The target was the Stn1 domain-containing protein of Gongylonema pulchrum.

Target sequence: MPLIAVVGCKKDNEFYNEGQIWTTEHIRYQCTVEGIIRVLGCVDENGLFVELGRDIMMHGIVHRCYRIDKTTVYHRYECNRRTLAECILNAPTLRPPTTPS

Starting nanobody, numbered sequentially along the chain: QVQLVESGGGSVQAGGSLRLSCAASGVTSGNAIMGWFRQAPGKQREFVAAILIRNGRTYYADSVKGRFTITRDNAKNTMYLQMDSLKPEDTAVYYCNAILLDGRYSARFYWGQGTQVTVSS

Modelled complex:
Amino acid sequence: MPLIAVVGCKKDNEFYNEGQIWTTEHIRYQCTVEGIIRVLGCVDENGLFVELGRDIMMHGIVHRCYRIDKTTVYHRYECNRRTLAECILNAPTLRPPTTPS
Amino acid sequence: QVQLVESGGGSVQAGGSLRLSCAASGVTSGNAIMGWFRQAPGKQREFVAAILIRNGRTYYADSVKGRFTITRDNAKNTMYLQMDSLKPEDTAVYYCNAILLDGRYSARFYWGQGTQVTVSS
């Protein structure tokens, strides 16, 4: 008789089936094999998806989905320049806002 | 595939100097921005310095201007951060970063695993 395999993931007191995709606080996750959760990317309020590790510029908004350490962060800001490179170079301190102290 | 490997971290007393290195592979285009970020315990990662590979233009956070210098050796595909007049506030894990531009509206960015810098009073 085969042993019962682990076919799901647990996160924040929730259980997810293997292959299941969900979004929490702008981050899209997927439960993969062996109980491993991977981050697929970031999602804004309108459902725009930004792949993990990417910046995209749309309609004067730069969207950034990036991983620092083991934390994934979604950050966006307005930029009216012609190219993404110009936006990045003129805002090299771009971090997701934290609560100002 | 891009790989970034930092080195040169360590412990030093306040007022001392360190030089960080970032060996980059897979950065084959001149259309890139390379830089350094740092993260102190319990704080968010913050920008330190950047260099635009195409023309060598540099950018610095206000907190490090005049003390830190970013340079690049094009022949070795290696970026350096010279850190002088170090303060205890500079204590952090320092990360090498590369931003590879893909056209006008998209980029991918990559991180190294980090190197610890500790500055004692």

Nothing was tested at the bench; all structures and effects on binding were computed.

The first variant, R104L/S106V/F109K, altered the nanobody's CDR3. R104 had touched target T83 and the L84 backbone, S106 had hydrogen-bonded to target R54, and F109 had packed against target D55, R64 and Y66. Against the starting design, the initial reference, it ranked far worse and was discarded. No reliable complex emerged, perhaps because lysine replaced an aromatic ring with a positive charge beside target R64.

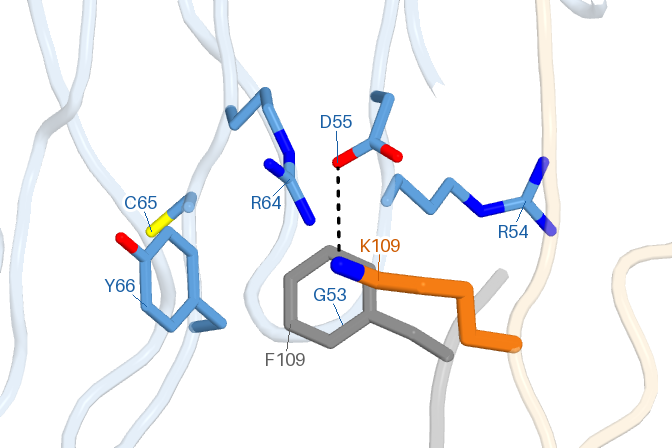
F109K near target G53, D55, R64 and Y66, with the old side chain gray, the new one orange and the target blue. Here and below, any dashes link polar atoms that lie close in one sampled model; only those that persist from model to model count as bonds in the text.

L101G/R104K/R108L removed CDR3 side chains that had met target A85, T83 and E51, respectively, the last through a salt bridge. The combination was predicted to be very harmful. Its placement was uncertain, plausibly because glycine offered no packing and leucine could not pair with an acid.

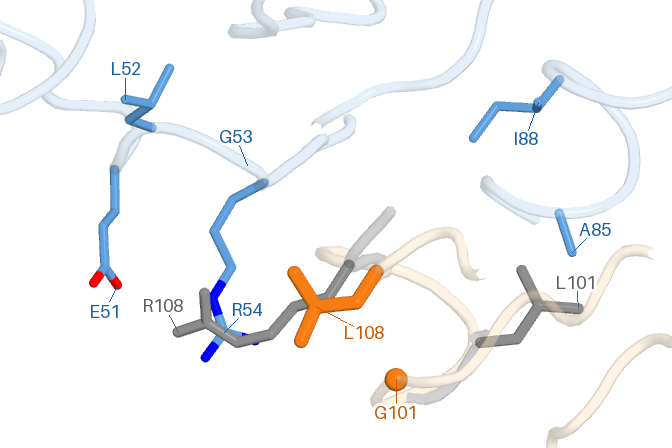
R108L and L101G near target E51, R54 and A85.

R104P/A107G/F109W revisited the loop, where R104 had lain near the like-charged target R82, and A107 and F109 had bonded backbone to backbone with target D55 and G53. This variant was predicted to improve binding and became the reference. The pose shifted, but the bonds to D55 and G53 survived. W109 also hydrogen-bonded to target D55 and packed on I88 and P97, while P104 made a backbone hydrogen bond to target R54. Tryptophan's larger ring and NH donor may have suited this partly polar site, although no mutation was tested alone.

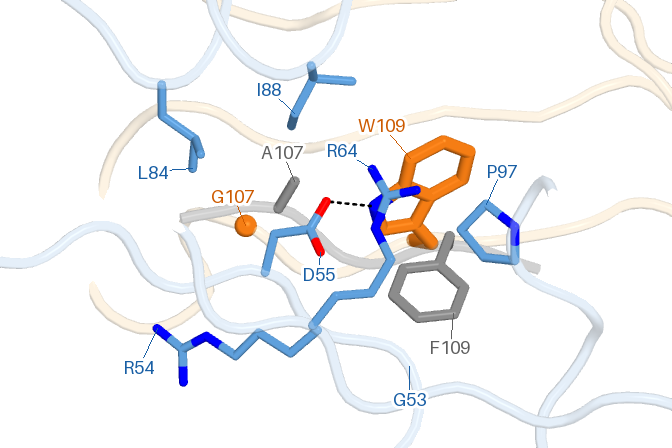
F109W and A107G with target G53, D55, I88 and P97.

I33P/Y59L/R108S touched every CDR. I33 had rested on target A85, I88 and L89, Y59 on L89, and R108 against E51 and R54. Predicted binding diminished sharply, with no dependable pose. Proline may have distorted CDR1, and serine could not replace the salt bridge to E51.

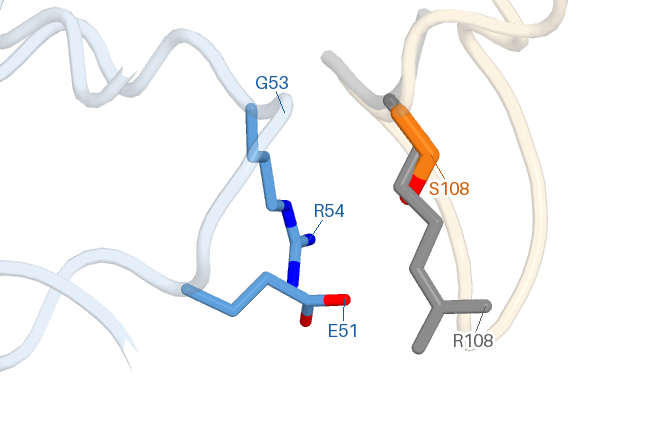
R108S overlaid on the reference pose, near target E51 and R54.

In L101K/Y105R/S106Y, the outgoing CDR3 residues had packed on target A85, grazed target R54 and made a backbone hydrogen bond to R54, respectively. The variant ranked far worse and could not be placed reliably. Added positive charge near R54, or bulk at binder position 106, may have been responsible.

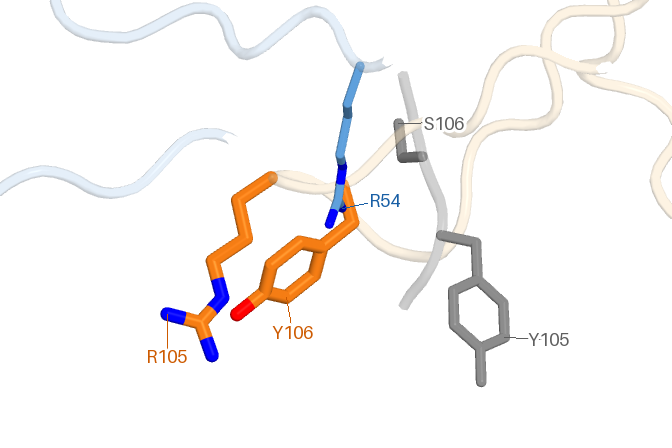
S106Y and Y105R overlaid on the reference pose, beside target R54.

I33L/A50L/G107P changed I33 on the target's A85–L89 helical face, A50 at the fringe of target L89, and G107 opposite target D55. It was predicted to be severely damaging. No clear pose remained; proline lacks an amide hydrogen and probably disrupted the backbone pairing with D55.

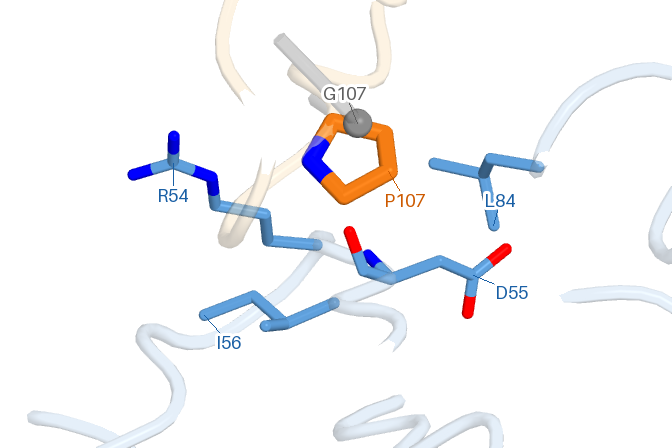
G107P overlaid on the reference pose, near target R54, D55 and L84.

Next came L52I/L101R/Y105I. L101 had packed on target A85, whereas L52 in CDR2 and Y105 had only brushed target A85 and R54. Binding was predicted to be greatly impaired. The docking was unresolved, but a charged arginine seemed ill suited to the nonpolar helix surface.

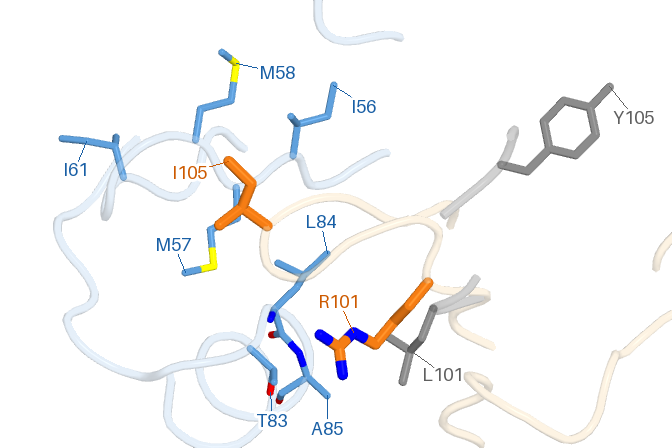
Y105I and L101R overlaid on the reference pose, near target M57, L84 and A85.

Y59F/R108N/W109L replaced residues that had engaged target L89, E51 and D55, respectively. This set ranked far below the reference and gave no trustworthy complex. Asparagine lacked the charge for E51 and leucine the donor for D55, so either loss could have mattered.

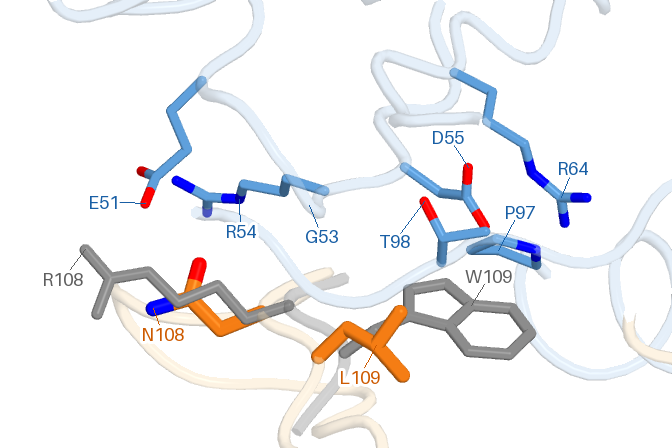
W109L and R108N overlaid on the reference pose, near target E51, D55 and P97.

Y59F/L101R/R108F altered the contacts with target L89, A85 and E51. It was predicted to be strongly harmful. No pose was convincing, possibly because charge had been added at a nonpolar site and removed from a salt bridge.

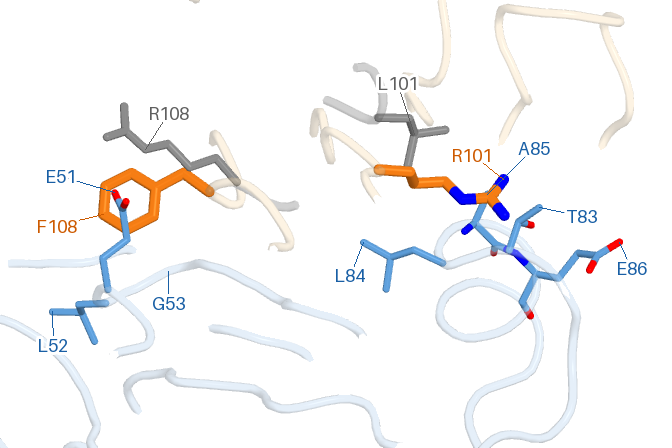
R108F and L101R overlaid on the reference pose, near target E51, L84 and A85.

P104W/Y105E/G107Q rewrote the middle of CDR3, where P104 and Y105 had met target R54 and G107 had paired with target D55. The variant ranked much worse, with its position undefined. Larger side chains at 104 and 107 may have crowded the loop.

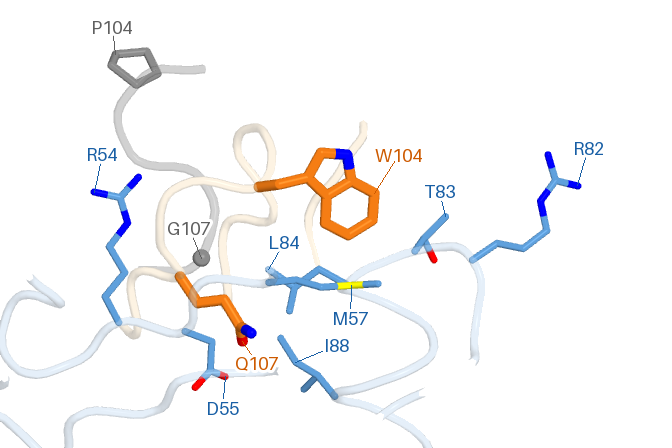
G107Q and P104W overlaid on the reference pose, near target D55, T83 and L84.

I33V/Y59L/Y105D shortened I33 and Y59, which had shared target L89, and Y105, which had skimmed target R54. It was predicted to impair binding. V33 kept target L89 but lost A85 and I88, L59 reached target L89 and P92, and D105 formed no salt bridge with R54. Thinner coverage of the helix was a plausible cause.

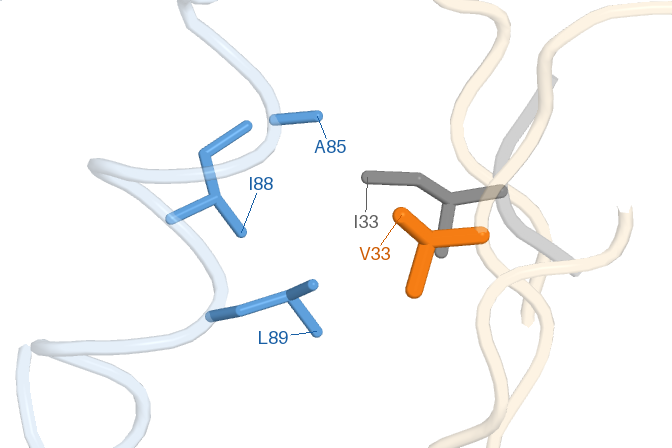
I33V with target A85, I88 and L89.

With I33K/Y59H/R108E, the residues at stake were again those on target L89 and E51. The mutations were predicted to be highly damaging, and no credible complex formed. Lysine probably suited the hydrophobic helix poorly, and glutamate would be expected to repel E51.

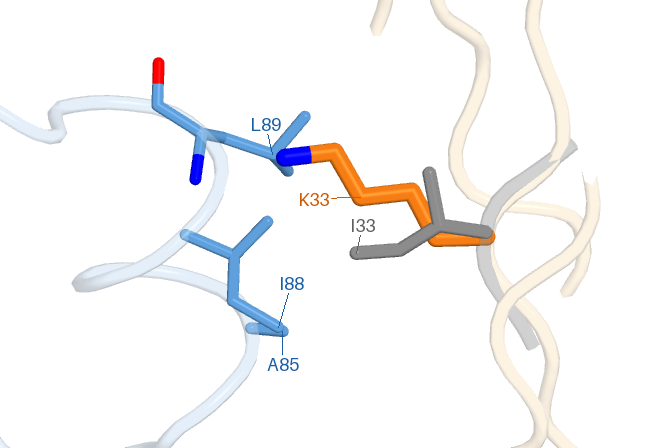
I33K overlaid on the reference pose, near target A85, I88 and L89.

L52F/Y59K/G107V changed a marginal contact with target A85, packing on target L89 and the backbone partner of target D55. It was predicted to be harmless but no better, so the reference stayed. F52 made no lasting contact, K59 packed on L89 and hydrogen-bonded to its backbone, and V107 kept the D55 pairing while reaching target L84 and I88. Binder I33 lost I88, so gains and losses may have cancelled.

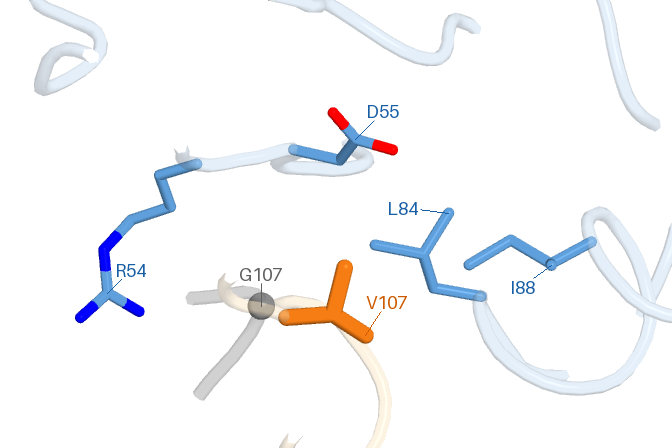
G107V with target D55, L84 and I88.

A50P/S106P/G107D replaced A50, at the edge of target L89, and the residues making backbone bonds to target R54 and D55. Predicted binding fell steeply, leaving no reliable pose. The prolines may have strained the backbone, and aspartate would have faced the like-charged D55.

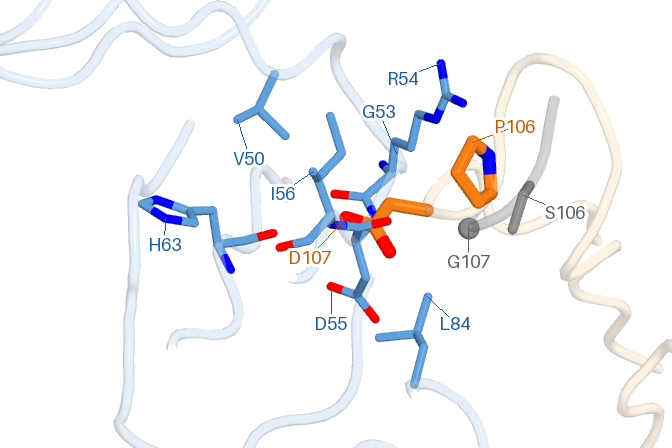
G107D and S106P overlaid on the reference pose, near target R54 and D55.

Y59G/L101F/S106D mutated the partners of target L89, A85 and R54. The changes were predicted to be tolerated, without a gain, and were not kept. In a shifted pose, F101 covered target L84, A85 and I88, D106 formed a salt bridge with R54, and binder R57 engaged target E86, L89 and N90. These additions perhaps offset G59's loss of contact.

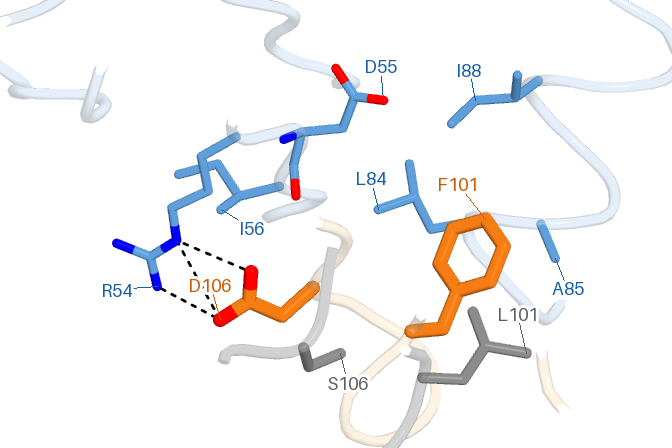
S106D and L101F with target R54, L84, A85 and I88.

L101I/Y105F/G107T altered residues that had packed on target A85, grazed R54 and paired with D55. This variant ranked worse. The pose moved: I101 stayed on A85, F105 met target M57, and T107 added a hydrogen bond to D55 and packing on target L84 and I88. Binder I33 lost A85 and I88, which may have outweighed the new contacts.

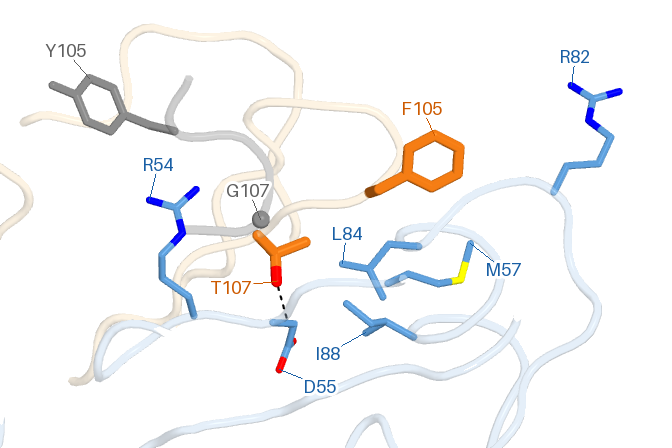
G107T and Y105F with target D55, M57, L84 and I88.

I53L/R57K/L101F combined changes at CDR2 residues lacking steady target contacts with another at L101, which had packed on target A85. It was predicted to boost binding greatly and became the reference. L53 and K57 still made no lasting contact, while F101 spread over target L84, A85 and I88, and binder D102 gained a salt bridge with target R54. The broad ring on a hydrophobic patch was the likeliest explanation, though it was not isolated and had brought no net gain alongside Y59G/S106D.

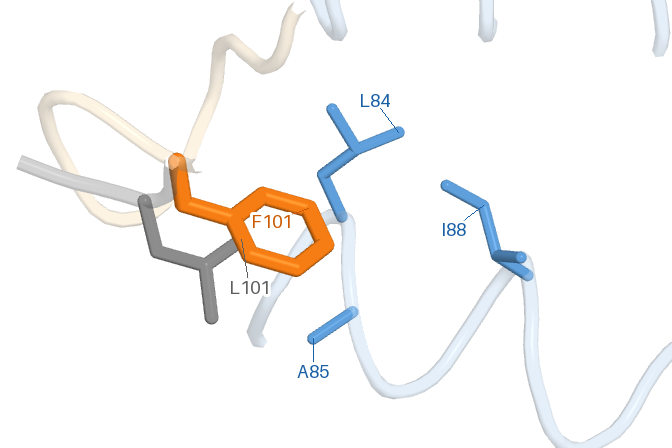
L101F with target L84, A85 and I88.

F101L/D102T/G107T changed that ring on the target helix, the acid paired with target R54 and the glycine opposite target D55. It ranked far worse. L101 retained only A85, and T102 made a hydrogen bond to R54 in place of the salt bridge. T107's extra hydrogen bonds evidently did not compensate, consistent with a role for the ring, the charge or both.

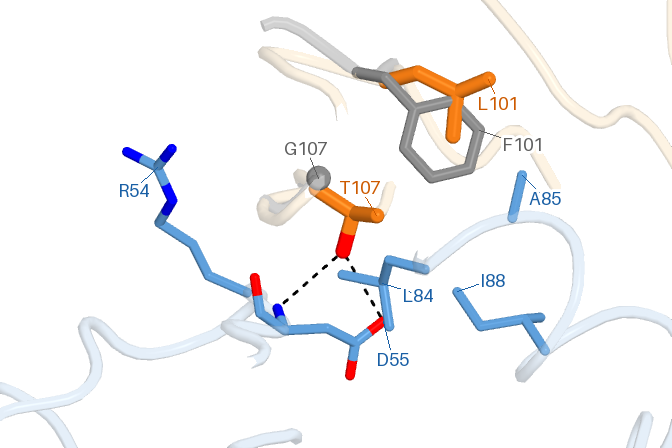
G107T and F101L with target R54, D55, L84, A85 and I88.

The best design carried I53L/R57K/L101F/R104P/A107G/F109W and ranked far better than the start, with a confidently predicted interface.

Final sequence: QVQLVESGGGSVQAGGSLRLSCAASGVTSGNAIMGWFRQAPGKQREFVAAILLRNGKTYYADSVKGRFTITRDNAKNTMYLQMDSLKPEDTAVYYCNAILFDGPYSGRWYWGQGTQVTVSS

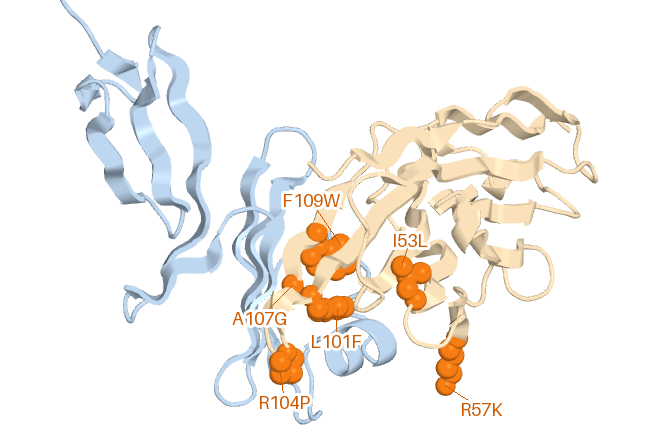
The final complex, with the target pale blue, the nanobody pale orange and the changed side chains as orange spheres.

Overall, the predictions favored a CDR3 whose backbone at 105, 107 and 109 paired with target M57, D55 and G53, together with hydrophobic coverage of target L84, A85, I88 and L89. That helix was best served by phenylalanine at binder position 101 and isoleucine at 33, supported by L52, Y59 and I99, although position 59 could vary in some combinations. Along the target strand, the preferred binder residues were an acid at 102 for R54, arginine at 108 for E51, and tryptophan at 109 to pack and hydrogen-bond at D55. Glycine suited 107, with valine tolerated in one combination. The predictions argued against positive charge at 33 or 101, proline at 106 or 107, a small or aliphatic residue at 109 such as leucine, and any of the tested replacements for R108. Because mutations always came in groups, these preferences remained inferences.